# Nanobody mutations at the surface of ribosomal protein L7ae

A phenylalanine on a β-strand, flanked by helices bearing methionine and leucine side chains, marked this site on the 50S ribosomal protein L7ae from a Bacillota bacterium. The binder was a 124-residue nanobody. Every structure and change in binding described here was a model's prediction, plausible but never measured.

Target sequence: MNKLITILGFAQKAGKIASGETATEQVINRKKACLVLVALDASAGTSAKFMELCLKNNIPVFNAGLKLELGNAIGRSPRSCIAFLDNGFARAAIEALKATTEV

Starting nanobody: QVQLQESGGGLVQAGGSLRLSCTVSGRTSSNYWLGWFRQAAGKGREFVAAMKWSDGTAYHTDSVKGRFTISKDSAKNTMYLQMNSLKPEDTAVYYCAHLGGGLSFHQPEFYDNWGQGTQVTVSS

Backbone model:
Amino acid sequence: MNKLITILGFAQKAGKIASGETATEQVINRKKACLVLVALDASAGTSAKFMELCLKNNIPVFNAGLKLELGNAIGRSPRSCIAFLDNGFARAAIEALKATTEV
Amino acid sequence: QVQLQESGGGLVQAGGSLRLSCTVSGRTSSNYWLGWFRQAAGKGREFVAAMKWSDGTAYHTDSVKGRFTISKDSAKNTMYLQMNSLKPEDTAVYYCAHLGGGLSFHQPEFYDNWGQGTQVTVSS
């Protein structure tokens, strides 16, 4: 949770984040997305759209964070979806997501 | 621990139907996915369908849409895969798998527990 927020901040500072529905969809379709996060409180329609897009493009997709938390982590207004554009940041984010899974 | 047991595989003629079952036992959270994957001889495990257990939200790979339907019976802790209009290319070992949390549902490397598999063979 805190690790994911930190990684998002670093990735944004490095220019390796696309955020918001339009930009995220573009990087998925251009095969630039390495990992997509969909906010836990995204609308059902938005969530379904990005789950299907990531499935079709074979891109890892995770439900993680509230829109407010994701936006704050990258210094933006609330974001329903975010894409990592770098494999290194994506791998770090996946590790952080695994560590927050309840046993 | 989560344990998974598949059943329902077998030999069927092309155009036929089968229903696979996956019974889940052991400790699980309410926030998990169950998935169906298949592996043809000499191939890797291919995503077929998955369901978020809490609300029944389901996704199917394009090649099975309209033919396969994932469903559940919450009282029996059982997930089903109804396979209609079967084709020879559907021949594979079918695996049930468990995914904790909000991790990626269509990639087998994120699934934490797997059943032993059930053979589905579709003859022409």
């Amino acid at each position: 949770m805190n690790k994911l927020i930190t990684i998002l901040g670093f990735a944004q500072k490095a220019g390796k984040i696309a955020s918001g529905e339009t930009a995220t969809e573009q990087v998925i379709n251009r095969k630039k997305a390495c990992l997509v996060l969909v906010a836990l409180d995204a609308s059902a329609g938005t969530s379904a759209k990005f789950m299907e897009l990531c499935l079709k493009n074979n891109i890892p997709v995770f439900n993680a964070g509230l829109k407010l938390e994701l936006g704050n982590a990258i210094g933006r207004s609330p974001r329903s979806c975010i894409a990592f554009l770098d494999n290194g940041f994506a791998r770090a984010a996946i590790e952080a997501l695994k560590a927050t899974t309840e046993v | 621990q989560v344990q998974l047991q598949e059943s329902g595989g077998g030999l069927v003629q092309a155009g036929g139907s089968l229903r696979l079952s996956c019974t889940v036992s052991g400790r699980t959270s309410s926030n998990y996915w169950l998935g169906w994957f298949r592996q043809a001889a000499g191939k890797g495990r291919e995503f077929v369908a998955a369901m978020k257990w809490s609300d029944g939200t389901a996704y199917h790979t394009d090649s099975v849409k309209g033919r396969f339907t994932i469903s559940k019976d919450s009282a029996k802790n059982t997930m089903y895969l109804q396979m209609n209009s079967l084709k020879p290319e559907d021949t594979a070992v079918y695996y049930c798998a468990h995914l904790g949390g909000g991790l990626s549902f269509h990639q087998p490397e994120f699934y934490d527990n797997w059943g032993q598999g059930t053979q589905v063979t579709v003859s022409s």

Residues were numbered sequentially along each chain, without an antibody numbering scheme. Each mutant was made from, and compared with, the best design so far, called the template.

## 1. Y59E, G102F and S104F

In the starting nanobody, Tyr59 of CDR2 lay against the target's Met51 and Glu52. In CDR3, Gly102 made a backbone hydrogen bond with target Asn63, while Ser104 touched target Pro60 and Phe62 and hydrogen-bonded to the Val61 backbone.

Computed binding went down sharply, and the mutant could not be placed reliably. Charge repulsion near target Glu52 or crowding along the strand may have contributed, but no single mutation could be blamed.

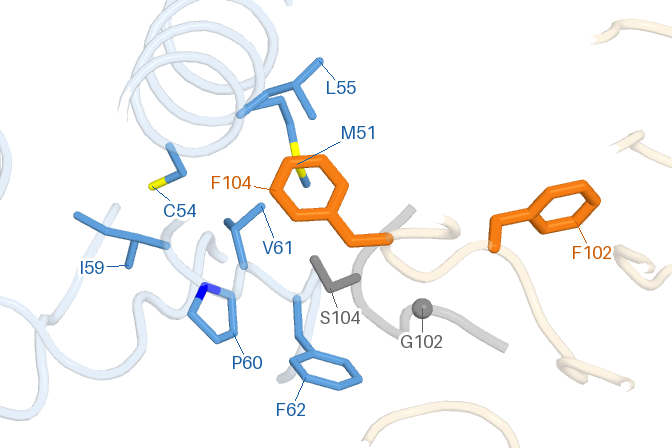
S104F and G102F near target Pro60, Val61 and Phe62, with old side chains gray, new ones orange and target residues blue. Each close-up shows one of several predicted models, with close polar atoms joined by dashes; only those that persist from model to model count as bonds in the text.

## 2. L103G

Leu103 of CDR3 rested on the target's Phe62, Leu97 and Lys98. Removing its side chain increased predicted affinity, and this mutant became the template.

Gly103 only grazed target Val61 and Phe62, but nanobody Phe105 gained contact with Val61. Glycine's small size and backbone freedom may have let the loop settle better against the strand.

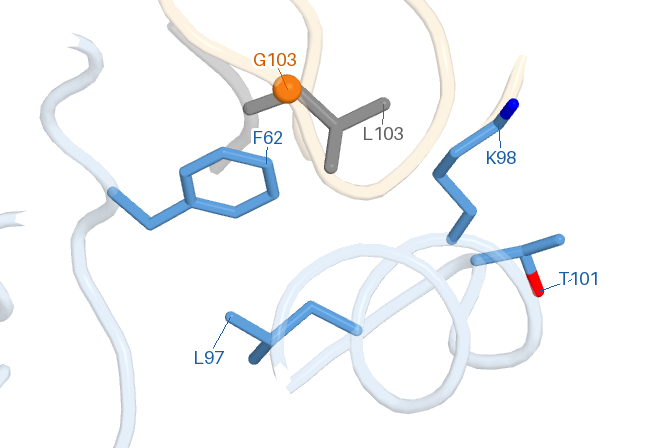
L103G beside target Phe62, Leu97 and Lys98.

## 3. Q107F

Further along CDR3, Gln107 touched the target's Pro60. With phenylalanine there, the modelled interaction was about as strong as before, so the template stayed.

The ring covered target Asn58, Ile59 and Pro60, and nanobody His106 gained a hydrogen bond to the Cys54 backbone. However, His106 lost its packing with target Asn58, and Phe105 with target Val61. Gains and losses apparently cancelled.

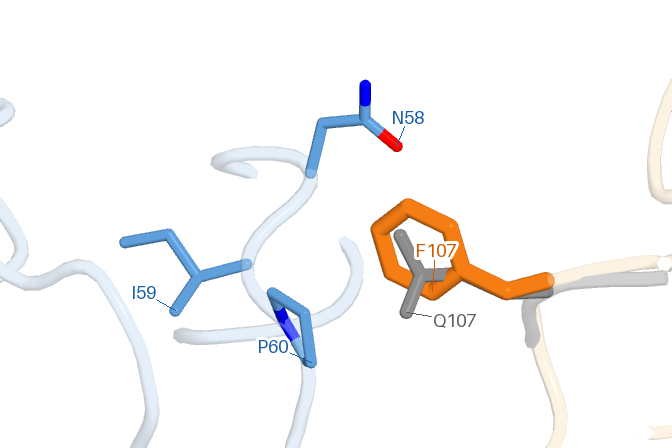
Q107F alongside target Asn58, Ile59 and Pro60.

## 4. G102K, S104D and F105V

In the template's CDR3, Gly102 skimmed the target's Phe62 and Lys98, Ser104 met Pro60 and bonded to the Val61 backbone, and Phe105 lay on Met51, Leu55 and Val61. Predicted affinity decreased, and the mutations were dropped.

The nanobody shifted, with Lys102 touching target Ala64, Asp104 touching Phe62 and Val105 scarcely reaching Val61. Nanobody Trp33 and Lys52 found new contacts, but His106 lost its hold on target Cys54, Asn58 and Ile59. The new arrangement seemingly compensated only in part.

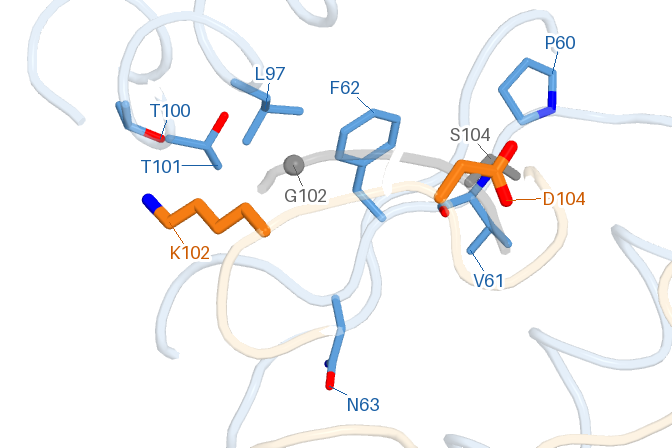
G102K and S104D near target Pro60, Val61, Phe62 and Asn63.

## 5. S29K, F105K and F110N

Ser29 of CDR1 had no consistent target contact. In CDR3, Phe105 covered the target's Met51, Leu55 and Val61, and Phe110 covered Phe62 and Ile94.

The modelled interaction became far weaker, with no dependable binding orientation. Replacing two rings with polar groups probably suited these hydrophobic patches poorly, although the individual effects were not separated.

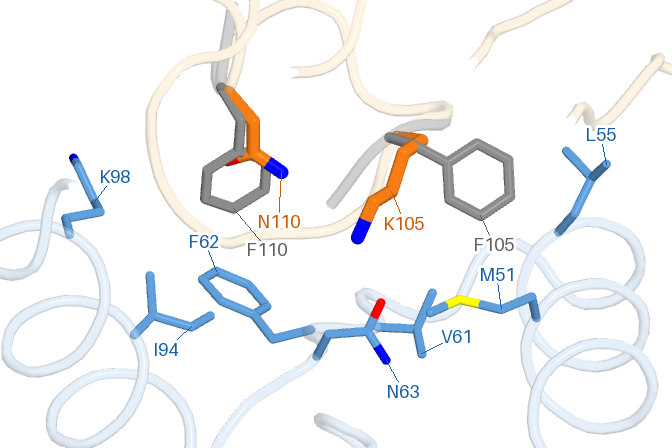
F105K and F110N laid onto the earlier design's pose, near target Met51, Leu55, Phe62 and Ile94.

## 6. H106N

His106 of CDR3 nestled against the target's Cys54, Leu55 and Asn58 and hydrogen-bonded to the Ile59 backbone. Asparagine in its place sent computed binding steeply down.

Asn106 kept the hydrogen bond, and nanobody Gln107 gained one to target Asn58, but the ring's packing vanished. In this template, the smaller amide apparently could not make up for that lost surface.

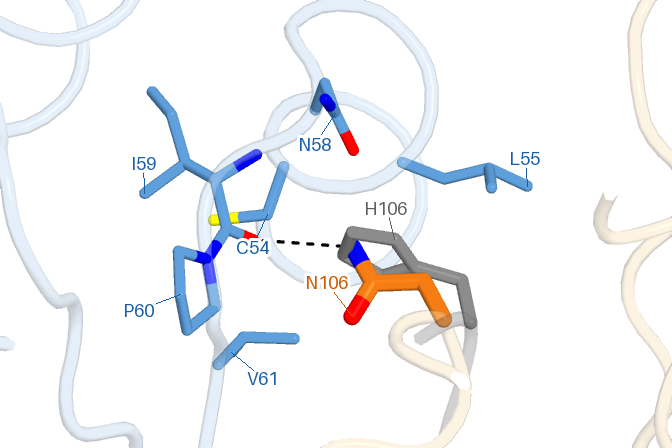
H106N among target Cys54, Leu55, Asn58 and Ile59.

## 7. H106Y

The same histidine, lying between the target's Leu55 helix and Ile59 backbone, was next changed to tyrosine. Predicted affinity decreased greatly.

No trustworthy complex emerged. Tyrosine is longer than histidine and carries its hydrogen-bond donor at the far tip, so it probably could not both fit and reach the backbone.

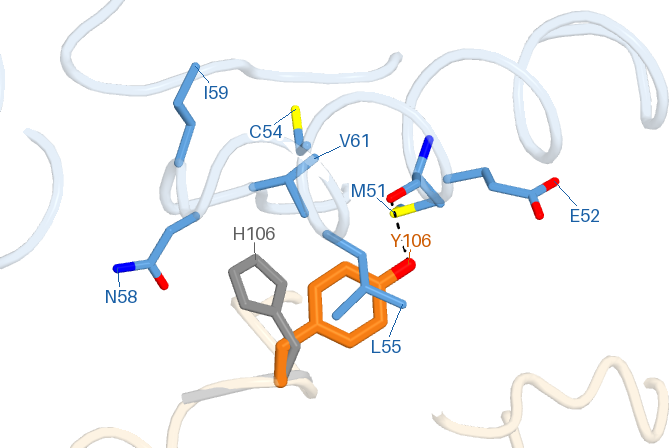
H106Y near target Cys54, Leu55, Asn58 and Ile59.

## 8. F105V

This mutation took away the CDR3 ring that spanned the target's Met51, Leu55 and Val61. The result was a much weaker modelled interaction, without a well-defined pose.

Hydrophobicity alone seemed insufficient here, since short, branched valine was unlikely to bridge helix and strand. Mutant 4 had carried the same mutation with a milder loss, but in a shifted position.

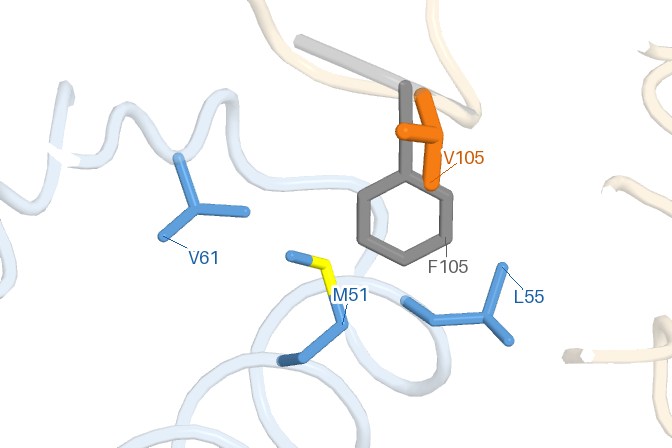
F105V facing target Met51, Leu55 and Val61.

## 9. S104A

Ser104 of CDR3 touched the target's Pro60 and Val61 and hydrogen-bonded to the latter's backbone. Although alanine removed just one oxygen, computed binding went down markedly.

Ala104 retained only the contact with target Pro60. The hydroxyl had probably pinned the loop to the strand, a job that a methyl group could not do.

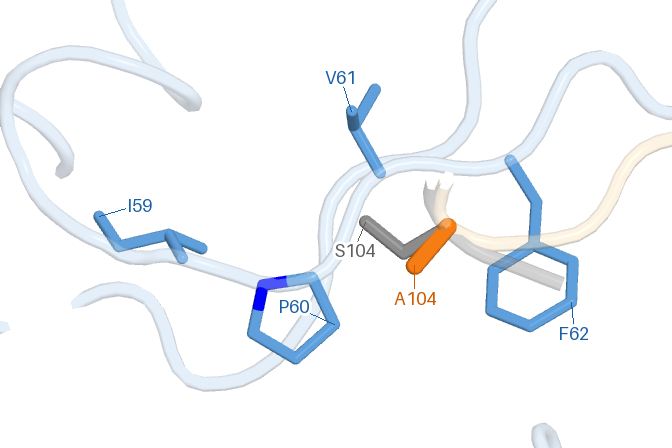
S104A beside target Pro60, Val61 and Phe62.

## 10. G102Y, H106N and Q107F

Within CDR3, Gly102 brushed the target's Phe62 and Lys98, His106 met Cys54, Leu55, Asn58 and the Ile59 backbone, and Gln107 touched Pro60. The modelled interaction grew stronger, and all three mutations entered the template.

Tyr102 spread over target Phe62, Ala64, Leu97 and Thr100. Asn106 kept the Ile59 hydrogen bond, while Phe107 covered target Asn58, Ile59 and Pro60. Alone, H106N had been very costly and Q107F neutral, so the tyrosine's new packing was a tempting explanation. It was never tested alone, however, and Phe107 may also have offset the packing lost with histidine.

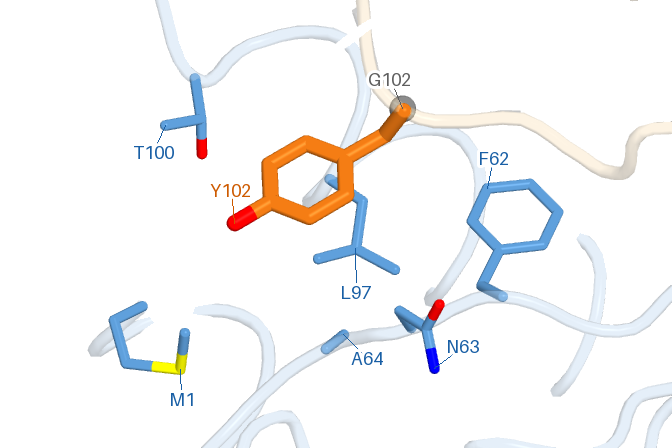
G102Y near target Phe62, Ala64, Leu97 and Thr100.

## 11. T57S

Thr57 of CDR2 made no lasting contact with the target. Predicted affinity increased when it became serine, and the mutation was carried forward.

Ser57 did not engage the target either, but nearby nanobody Lys52 gained a hydrogen bond to target Asn63. The contacts left the gain largely unexplained, though a subtle adjustment of CDR2 was possible.

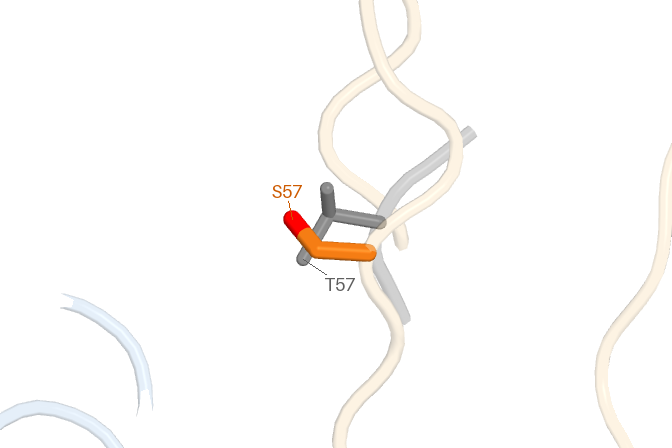
T57S, with no target residue close enough to be drawn.

## 12. Y59N, G101Y and F110W

Tyr59 of CDR2 now lay on the target's Ala48, Met51 and Glu52. In CDR3, Gly101 had no regular partner, and Phe110 touched target Phe62 and Ile94.

Computed binding fell a long way, and the nanobody's placement became uncertain. Lost packing at position 59 or added bulk in CDR3 could each have been responsible.

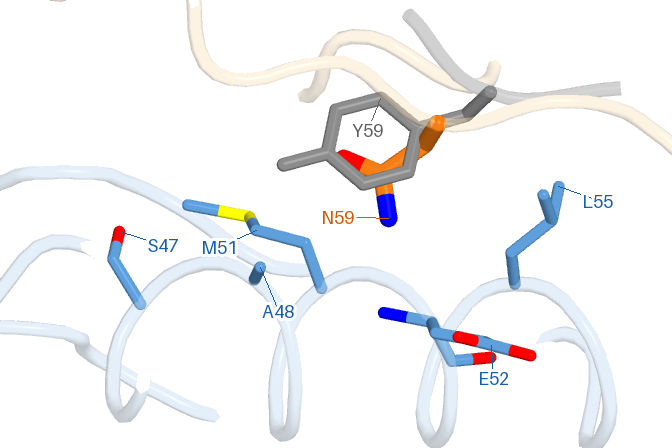
Y59N near target Ala48, Met51 and Glu52.

## 13. A58G

Ala58 of CDR2 only just reached the target's Glu52. Glycine left predicted affinity essentially unchanged, and the template was retained.

The faint contact persisted. Nanobody Arg27 gained a salt bridge with target Glu102, and nanobody Tyr102 touched target Val103. Both partners lay at the target's C-terminal tip, where mobility may have limited their value.

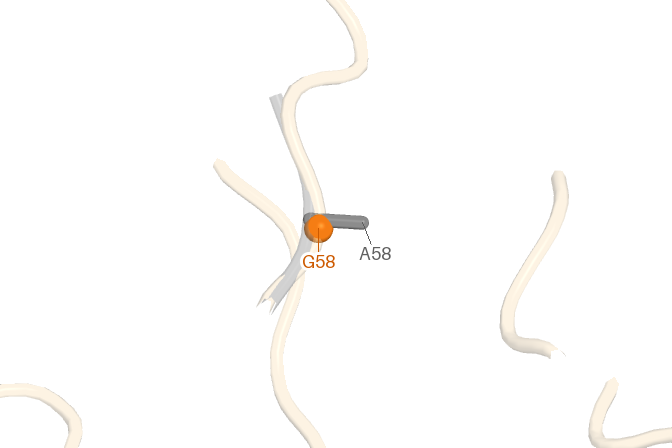
A58G, with no target residue near enough to be shown.

## 14. K52V

Lys52 of CDR2 hydrogen-bonded to the target's Asn63. The modelled interaction held about steady with valine, which was not adopted.

Val52 made no consistent target contact. The lost bond therefore seemed to be worth little, making it a doubtful explanation for the gain in mutant 11.

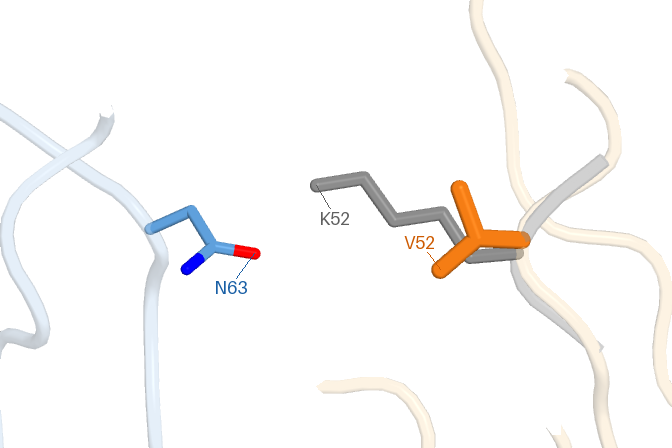
K52V near target Asn63.

## 15. G103W

Gly103 of CDR3 lightly touched the target's Val61 and Phe62. Introducing tryptophan caused a large decrease in predicted affinity.

Trp103 lay on target Phe62 and Lys98, while nanobody Tyr102 traded Phe62 for Asn63 and Asn106 gained target Leu55. Nanobody Tyr59 lost target Ala48, and Lys52 lost its hydrogen bond. As with the original leucine, bulk here seemed to keep neighbouring residues from their better positions.

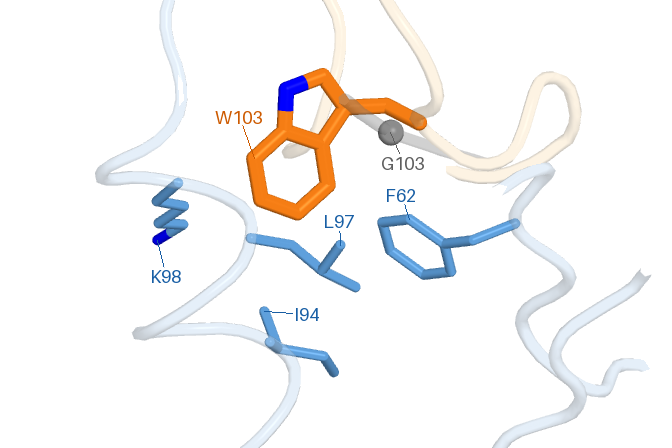
G103W beside target Phe62, Ile94, Leu97 and Lys98.

## 16. N106L

Asn106 of CDR3 hydrogen-bonded to the target's Ile59 backbone. Leucine, similar in shape but nonpolar, made the modelled interaction far weaker.

The mutant had no convincing pose. Histidine and asparagine had both supplied this hydrogen bond, and leucine's side chain could not, which probably accounted for the loss.

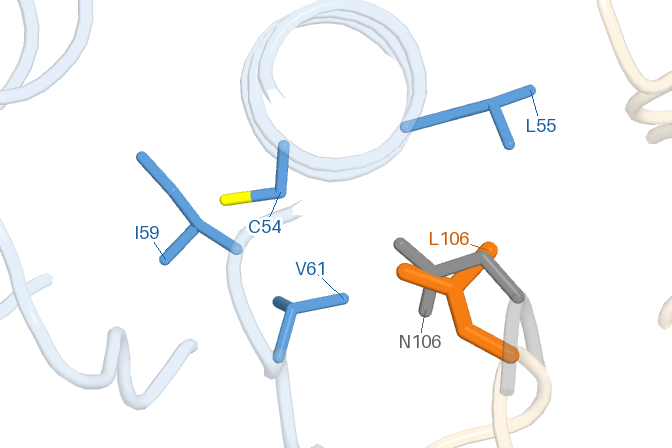
N106L among target Cys54, Leu55, Ile59 and Val61.

## What the target asked of a binder

Mutant 11 was the best design overall, carrying T57S, G102Y, L103G, H106N and Q107F. Its interface was modelled with confidence, and its predicted affinity was far above that of the starting nanobody.

Final nanobody: QVQLQESGGGLVQAGGSLRLSCTVSGRTSSNYWLGWFRQAAGKGREFVAAMKWSDGSAYHTDSVKGRFTISKDSAKNTMYLQMNSLKPEDTAVYYCAHLGGYGSFNFPEFYDNWGQGTQVTVSS

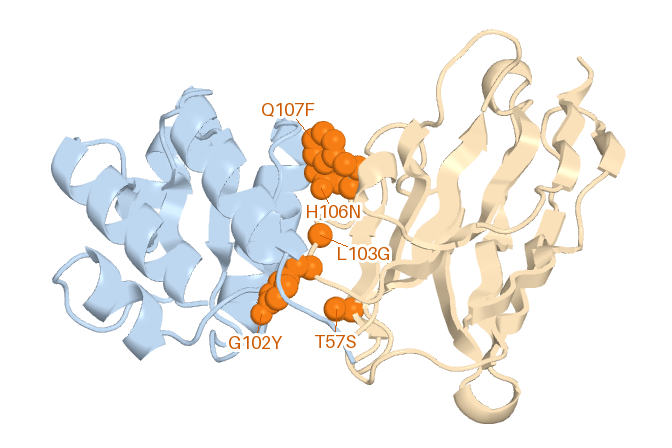
The final complex, with the target pale blue, the nanobody pale orange and side chains that differ from the start as orange spheres.

The predictions favored a CDR3 that combined aromatic packing with precisely placed hydrogen bonds to the target's backbone. Nanobody position 104 called for serine to bond to target Val61. Position 106 called for a compact donor to target Ile59, with asparagine tolerated only alongside Tyr102 and Phe107. Position 105 favored phenylalanine across target Met51, Leu55 and Val61, and position 103 did best as glycine.

Around this core, nanobody Tyr102 and Phe110 covered the target's Phe62 patch, Phe107 lay over Pro60, and Tyr59 lay against the Met51 helix. In the framework, Phe47 touched target Leu55 and Lys65 formed a salt bridge with target Glu52. None of these six contributions was shown to be essential on its own.

The models argued against bulk at nanobody position 103, loss of the hydroxyl at 104, a short side chain at 105, and tyrosine or leucine at 106. Extra contacts were no guarantee of better predicted binding, especially when they displaced existing ones.